Researcher: The target is a TusA family sulfurtransferase from Haemophilus, and the binder is a nanobody. The site is a helical face of the target, together with the strand and loop just before it.

Target sequence: MQTYSLDLTGYRCPMPLLIAKQTFINCSKPSQFCLLLNIESYIDIKQLCKNLAIDILDESQNNQQIRMLLKVNR

Starting nanobody: QVQLVETGGGLVQPGGSLKLSCAASGSISSLFFVGWYRQAPGKQRELVATMFNNGMTYSEDSVKGRFTISRDNAKNTVYLQMNSLKPEDTAVYYCNAALLVNLSPLYWGQGTQVTVSS

In silico complex, binder last:
């Protein structure tokens, strides 16, 4: 299973959400993503995961940044 | 490597139109996204519009209905059609592109000035 790193910390709202959404809907096989995001994007990304039925395997916070490990099944 | 060069800026009166071009030195059909940002004096660069490789587009609310992003893969060019221009649209406009879904590398042009003034 391939794991991809996706650093979204250089983007302002709404680009983190748009990039994440487009990345996940274009994913054609089971994959894991390690996302790094600014804390202001966390709620949007978490809601996106719920909407797309993406499993959140792990998440941690360091100061104002959040790291999420996601399993995208499709 | 991709190089992006913006053209089409200039001085225009309020209510006027401009069409910006972003010429790429590589094929834009393989880009994950391409888009336009702008930076007014003393402000931070802000998103204007973006287009993803599947044709999905997004525009900032302040330009929605007035600005349209498009591309011509045969000419390796992305466009921003700007209608009903306002003084608030005055800025340096930059095109920006990501080649791969992992966003590395990220490319920026050097910008083109748009001035909306009576």
């Amino acid at each position: 299973m391939q794991t991809y790193s996706l650093d979204l910390t250089g983007y302002r709202c709404p680009m983190p959400l748009l990039i994440a959404k487009q990345t996940f809907i274009n994913c054609s096989k089971p994959s894991q993503f390690c996302l790094l995001l600014n804390i202001e994007s966390y709620i949007d990304i978490k809601q996106l995961c719920k909407n797309l039925a993406i499993d959140i395997l792990d998440e941690s916070q360091n100061n104002q940044q959040i790291r999420m490990l996601l399993k995208v099944n499709r | 490597q991709v190089q992006l060069v913006e053209t089409g800026g200039g001085l225009v009166q309020p209510g006027g139109s401009l069409k910006l071009s972003c010429a790429a030195s590589g094929s834009i059909s393989s880009l994950f996204f391409v888009g336009w940002y702008r930076q007014a004096p003393g402000k931070q660069r802000e998103l204007v519009a973006t287009m993803f490789n599947n044709g999905m587009t997004y525009s900032e609310d302040s330009v929605k209905g007035r600005f349209t992003i498009s591309r011509d893969n045969a000419k390796n060019t992305v466009y921003l059609q700007m209608n009903s221009l306002k003084p608030e649209d005055t800025a340096v406009y930059y095109c920006n592109a990501a080649l791969l879904v992992n966003l590395s590398p990220l490319y920026w042009g050097q910008g083109t000035q748009v001035t909306v003034s009576s």

How do they meet?

Modeller: Everything I say about structure and binding comes from computed predictions, not measurements. Numbering runs sequentially along each chain, with no antibody scheme.

The target's helix presents Pro14, Met15, Leu18, Ile19, Gln22 and Thr23. These are covered by the binder's Phe32 and Phe33 in CDR1, Leu47 in the framework, and Thr50, Phe52, Met56 and Tyr58 in CDR2. Binder Leu103 in CDR3 rests on target Leu6, Tyr11 and Ile19. Binder Gln44 and Asn54 hydrogen-bond to target Arg12 and Gln22, respectively. Each variant is compared with the baseline, the best design up to that point.

Researcher: Does predicted binding rise after F33Y?

Modeller: No, it falls. Binder Phe33 packs against target Tyr11, Met15 and Ile19, and the tyrosine variant has no reliable pose. An added hydroxyl may be hard to accommodate among these largely nonpolar neighbours.

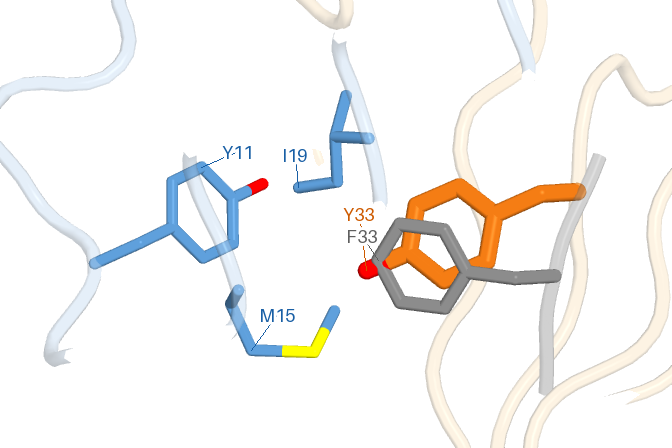
F33Y near target Tyr11, Met15 and Ile19, with the old side chain gray, the new one orange and target residues blue. Only one of the repeated predictions is pictured each time, with dashes for its possible hydrogen bonds; the text goes by what most predictions agree on, which may be fewer bonds.

Researcher: Where does T50M land relative to the baseline?

Modeller: Below it in predicted binding. The binder's small Thr50 touches target Met15, and with methionine the complex cannot be placed confidently. The longer side chain may not have room.

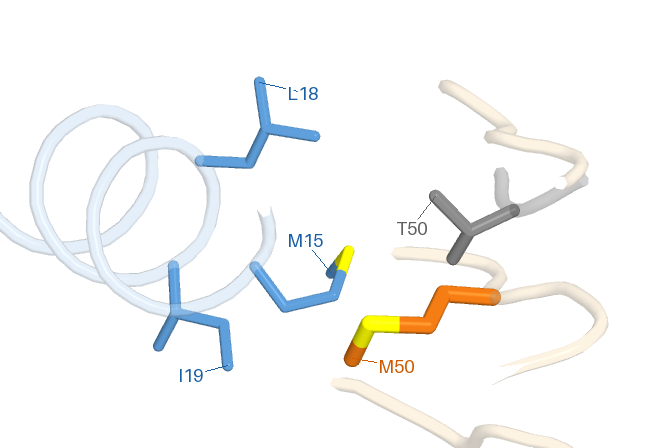
T50M with target Met15, Leu18 and Ile19.

Researcher: Is Y58D likely to harm binding?

Modeller: Yes, it is predicted to. Binder Tyr58 lies against target Pro14 and Leu18, while the aspartate variant finds no dependable pose. A short, charged side chain is probably a poor substitute for a ring over that hydrophobic patch.

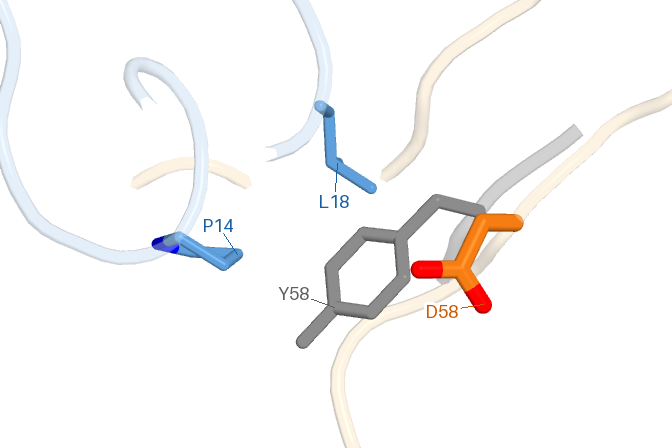
Y58D overlaid on the baseline pose, with target Pro14 and Leu18.

Researcher: Does binding rise with L106K, in CDR3?

Modeller: Yes, it is predicted to rise. Binder Leu106 only grazes target Tyr11. Lysine packs against that residue and hydrogen-bonds to the backbone of target Gly10. Its long hydrocarbon stem and terminal amine seem to suit a loop offering both a ring and exposed backbone. L106K joins the baseline.

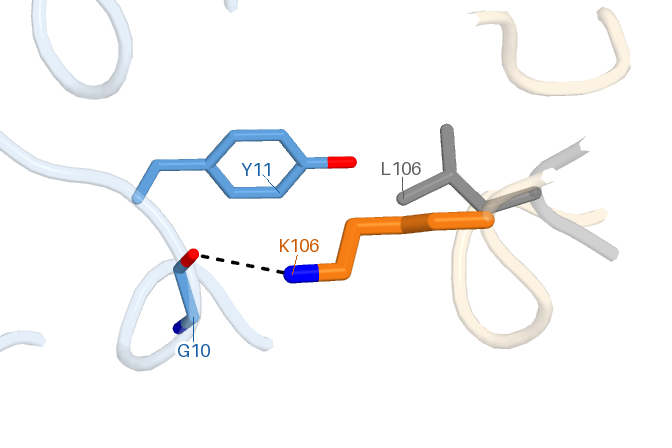
L106K with target Gly10 and Tyr11.

Researcher: How does M56F compare with that baseline?

Modeller: It lands above it in the predictions. Binder Met56 touches only target Gln22, whereas phenylalanine keeps that contact and also reaches Leu18. The broad ring plausibly covers more of the helix's nonpolar surface. M56F is carried forward alongside L106K.

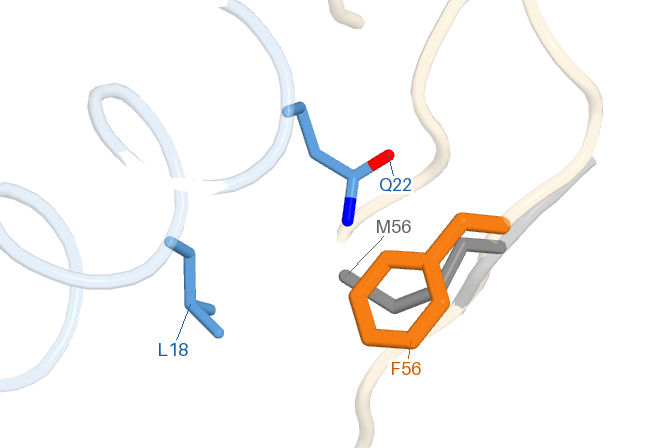
M56F with target Leu18 and Gln22.

Researcher: Is F33Y+N54I likely to be harmful?

Modeller: Yes, the predicted loss is large. Binder Tyr33 hydrogen-bonds to target Tyr11 and still packs on it and Met15, but loses Ile19, which binder Phe32 now touches. In this baseline, binder Asn54 hydrogen-bonds to target Gln22 and Asn26. Isoleucine can make neither bond and merely rests against Asn26. Losing those bonds may add to the cost of F33Y, but N54I is not seen alone.

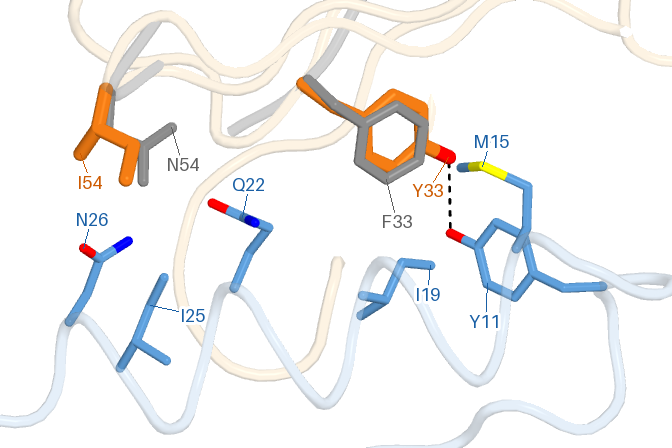
F33Y+N54I with target Tyr11, Met15, Ile19, Gln22, Ile25 and Asn26.

Researcher: Does F32M+N102H raise binding?

Modeller: No, predicted binding stays about flat. At binder position 32, methionine trades phenylalanine's contacts with target Gln22 and Thr23 for one with Ile19, which binder Leu103 also picks up. In CDR3, His102 loses the contact Asn102 makes with target Tyr4. Gains and losses may cancel, and the baseline stays as it is.

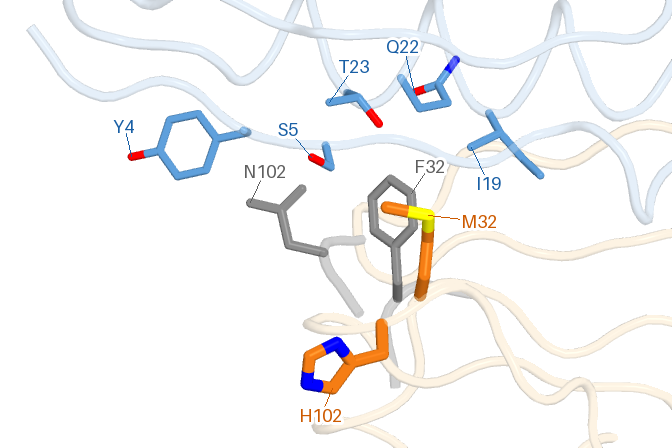
F32M+N102H with target Tyr4, Ser5, Ile19, Gln22 and Thr23.

Researcher: Where does Y58M+V101S land?

Modeller: Far below the baseline in predicted binding, with no trustworthy pose. The binder gives up the Tyr58 ring over target Pro14 and Leu18, along with Val101 in CDR3, which packs on target Leu6 and Thr23. The earlier Y58D result makes the lost ring a suspect, but the two effects cannot be separated.

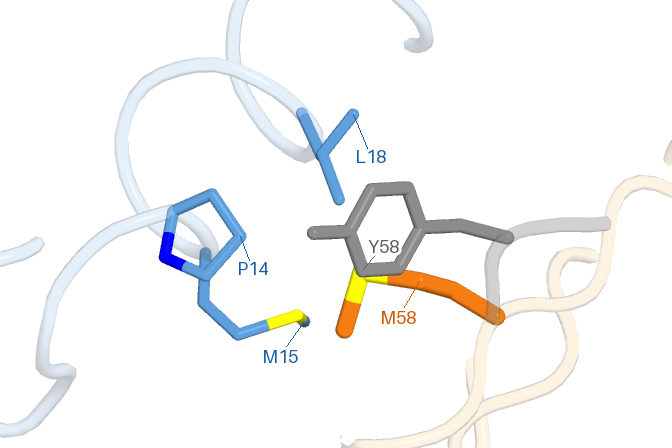
The Y58M change of Y58M+V101S, with target Pro14, Met15 and Leu18.

Researcher: Is N102T likely to hurt?

Modeller: Yes, binding is expected to weaken. Binder Asn102 rests against target Tyr4, and the shorter, branched threonine makes no lasting contact. Histidine also loses Tyr4 in a variant that holds level, so this contact may not be the whole explanation.

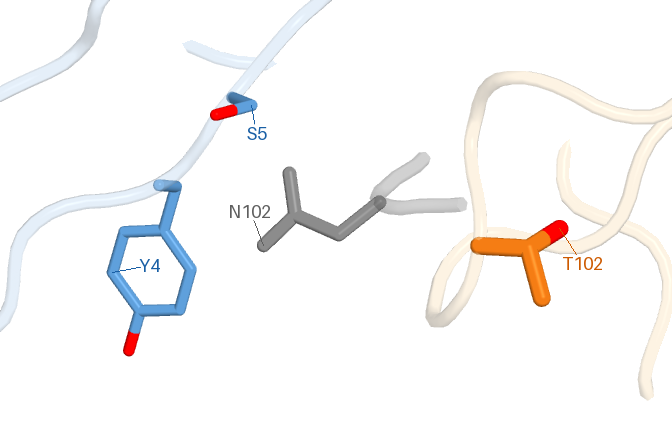
N102T with target Tyr4 and Ser5.

Researcher: Does binding rise after F56W+Y58R?

Modeller: No, it is predicted to fall sharply, and the pose becomes uncertain. Binder Phe56 and Tyr58 share target Leu18, with Gln22 and Pro14 on either side. Tryptophan adds bulk and arginine brings charge to this mostly nonpolar stretch. Either could be responsible.

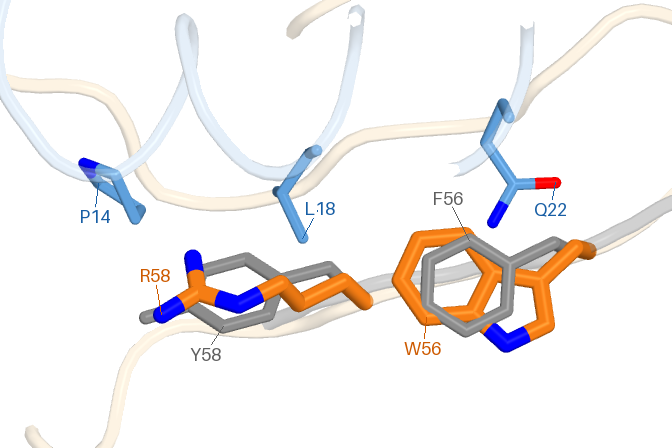
F56W+Y58R overlaid on the baseline pose, with target Pro14, Leu18 and Gln22.

Researcher: Where does N53L, in CDR2, stand against the baseline?

Modeller: Below it, by prediction. Binder Asn53 just brushes target Asn26, and leucine has no stable contact. Elsewhere, binder Leu103 gains packing on target Tyr11 and Ile19, but binder Phe56 loses Leu18. The change may act indirectly, by shifting CDR2 on the helix.

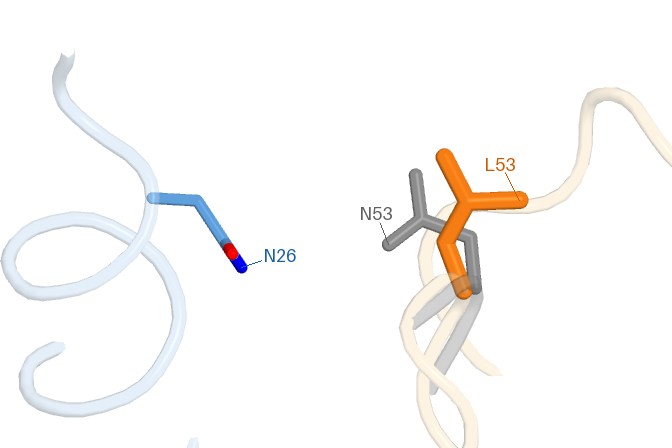
N53L with target Asn26.

Researcher: Is T50F likely to be harmful?

Modeller: Yes, severely so in the predictions. In place of binder Thr50's contact with target Met15, there is no convincing pose at all. Both methionine and phenylalanine fare poorly here, which suggests a tight space where size matters more than hydrophobicity.

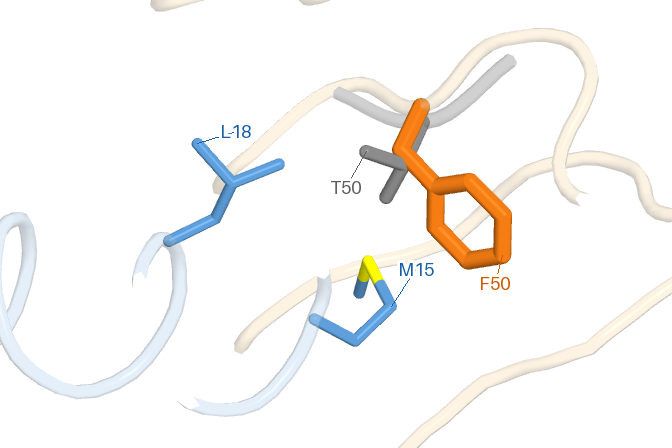
T50F with target Met15 and Leu18.

Researcher: Does binding rise with K106L, which restores the original residue?

Modeller: No, predicted binding falls. The binder's leucine still packs on target Tyr11, but cannot make lysine's hydrogen bond to the Gly10 backbone. That points to the amine as the useful addition, so Lys106 stays.

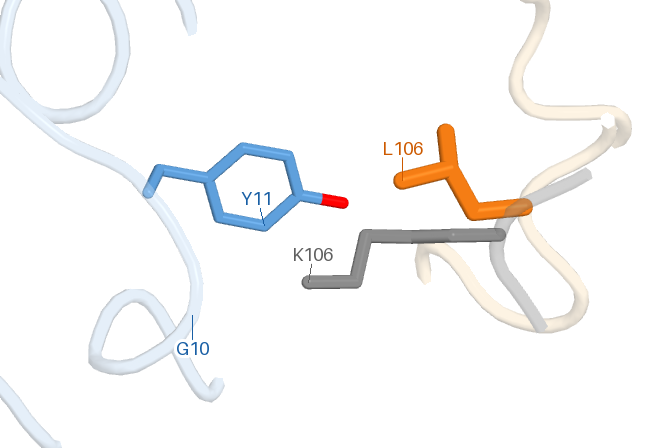
K106L with target Gly10 and Tyr11.

Researcher: Where does F56L land?

Modeller: Far below the baseline in modelled binding. Leucine at binder position 56 keeps target Gln22 but misses Leu18, and the distant bond from binder Lys106 to target Gly10 disappears too. Like methionine, leucine is hydrophobic without spanning both helix residues, so the ring's shape and reach seem to matter.

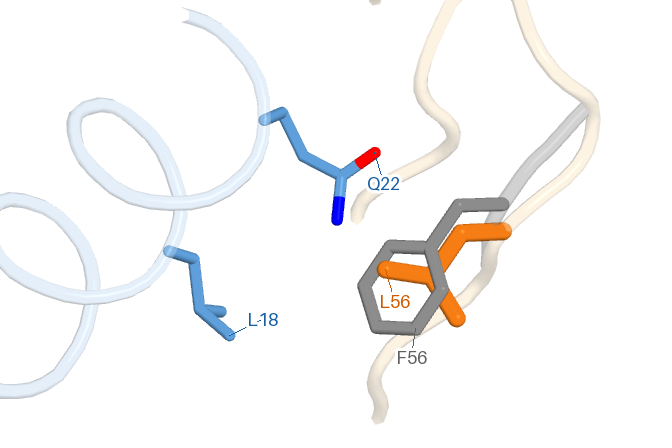
F56L with target Leu18 and Gln22.

Researcher: Is F32Y+F52Y likely to do harm?

Modeller: Yes, a large loss is predicted, with no secure pose. Binder Phe32 covers target Gln22 and Thr23, while binder Phe52 sits on Leu18, Ile19 and Gln22. Each gains a hydroxyl that needs room and a hydrogen-bond partner. This variant alone cannot say which is at fault.

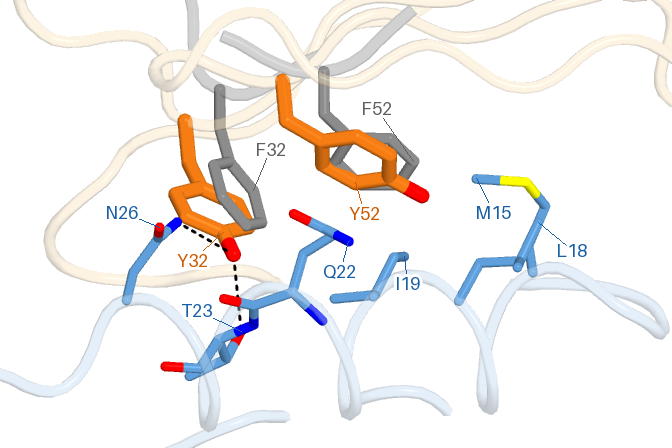
F32Y+F52Y with target Met15, Leu18, Ile19, Gln22, Thr23 and Asn26.

Researcher: Does binding rise after V34M+V101E?

Modeller: Yes, the prediction improves. Binder position 34, in CDR1, has no consistent target contact as either valine or methionine. Binder Val101 packs on target Leu6 and Thr23, and glutamate gives that up without a replacement. The contacts do not explain the gain, and neither change can be credited separately. Both enter the baseline.

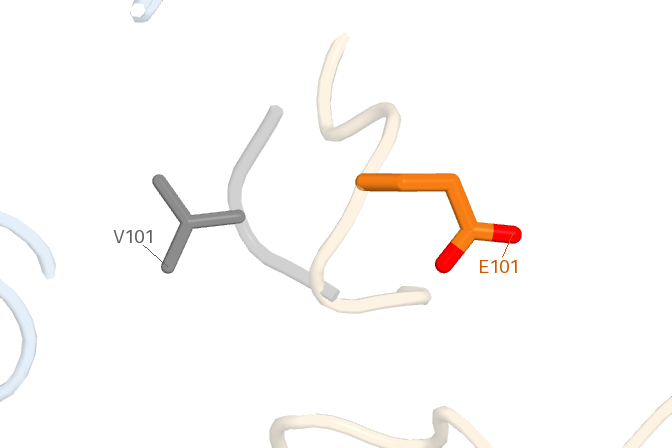
The V101E change, with the earlier binder overlaid on the new pose and no target residue near enough to draw.

Researcher: Where does F52Y alone land?

Modeller: Far below the new baseline in predicted binding. Binder Phe52's seat on target Leu18, Ile19 and Gln22 gives way to an uncertain pose. The hydroxyl probably crowds this spot or is buried without a partner. It could account for the earlier double-tyrosine result, leaving the effect of F32Y unknown.

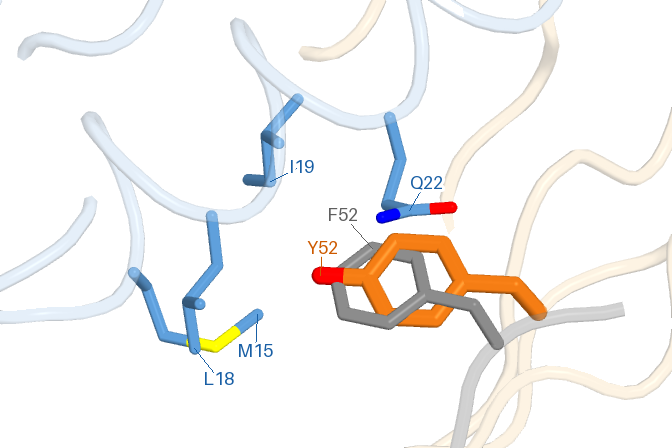
F52Y with target Met15, Leu18, Ile19 and Gln22.

Researcher: Is F33R+L103M likely to be harmful?

Modeller: Yes, the expected drop is large, and no reliable pose emerges. Arginine puts a charge where binder Phe33 meets target Tyr11, Met15 and Ile19. Binder Leu103 now hydrogen-bonds to Tyr11 through its backbone, which methionine could in principle also do. That makes arginine the likelier cause, though it is not isolated.

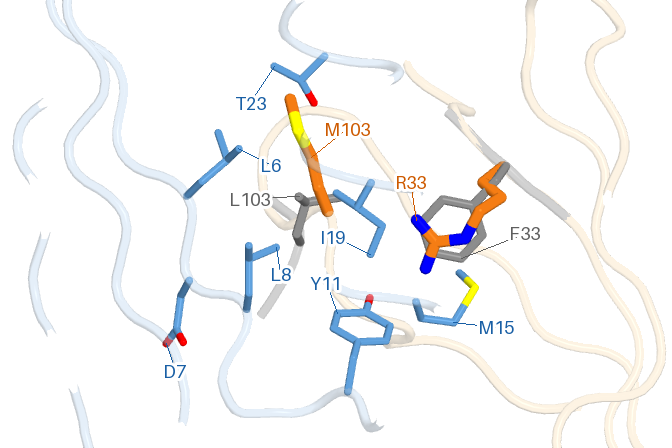
F33R+L103M overlaid on the baseline pose, with target Leu6, Asp7, Leu8, Tyr11, Met15, Ile19 and Thr23.

Researcher: Does F52I raise binding?

Modeller: No, predicted binding falls steeply, and the binder cannot be placed with confidence. Isoleucine is nonpolar, but probably cannot cover target Leu18, Ile19 and Gln22 as the flat ring of binder Phe52 does. Together with F52Y, this suggests a close fit for phenylalanine.

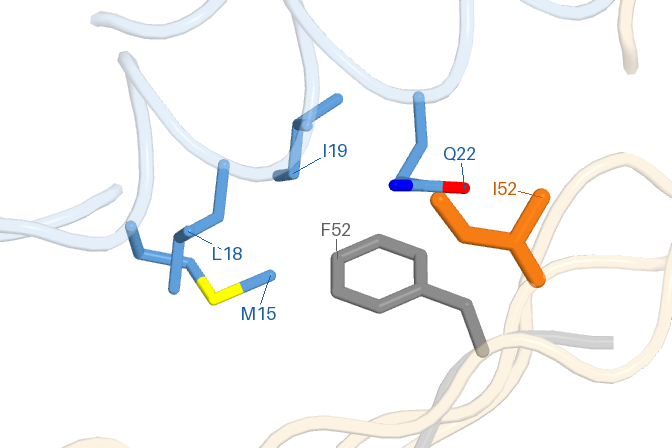
F52I with target Met15, Leu18, Ile19 and Gln22.

Researcher: Which design is best overall?

Modeller: The one carrying V34M+M56F+V101E+L106K. Its predicted binding is far better than the starting nanobody's, and its modelled interface is confident.

Final sequence: QVQLVETGGGLVQPGGSLKLSCAASGSISSLFFMGWYRQAPGKQRELVATMFNNGFTYSEDSVKGRFTISRDNAKNTVYLQMNSLKPEDTAVYYCNAALLENLSPKYWGQGTQVTVSS

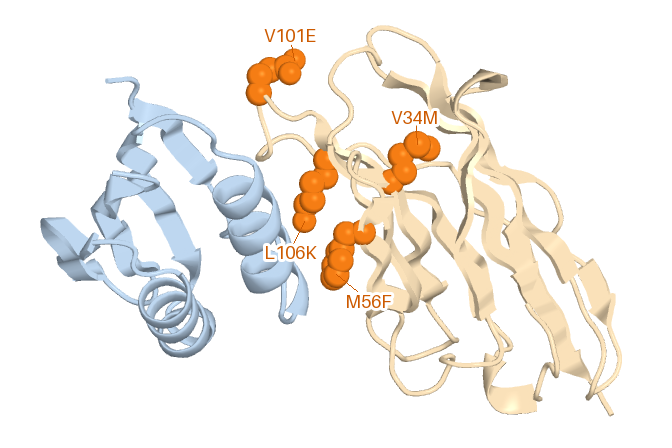
The final complex, with the target pale blue, the binder pale orange and side chains that differ from the start as orange spheres.

Researcher: What does this target want from a binder?

Modeller: The predictions favor aromatic cover over the target's helix. On the binder, that means Phe33 against Tyr11, Met15 and Ile19, Phe52 against Leu18, Ile19 and Gln22, Phe56 bridging Leu18 and Gln22, and Tyr58 over Pro14 and Leu18. Binder position 50 does best with the small threonine beside target Met15. Binder Phe32 and Leu47 complete the cover, though position 32 may tolerate methionine.

Polar contacts border this patch. In the final model, binder Asn54 bonds to target Gln22, binder Gln44 and the Arg45 backbone to target Arg12, and the binder's Leu103 backbone to target Tyr11. Lysine is favored over leucine at binder position 106, although its bond to target Gly10 is not a steady feature of the final model. Met34 and Glu101 are favored as a pair, for reasons the contacts leave open.

The predictions argue against tyrosine at binder positions 33 and 52, bulk at 50, aliphatic replacements for the rings at 52 and 56, and charge over the hydrophobic patch. They also favor the existing asparagines over leucine at 53 and threonine at 102.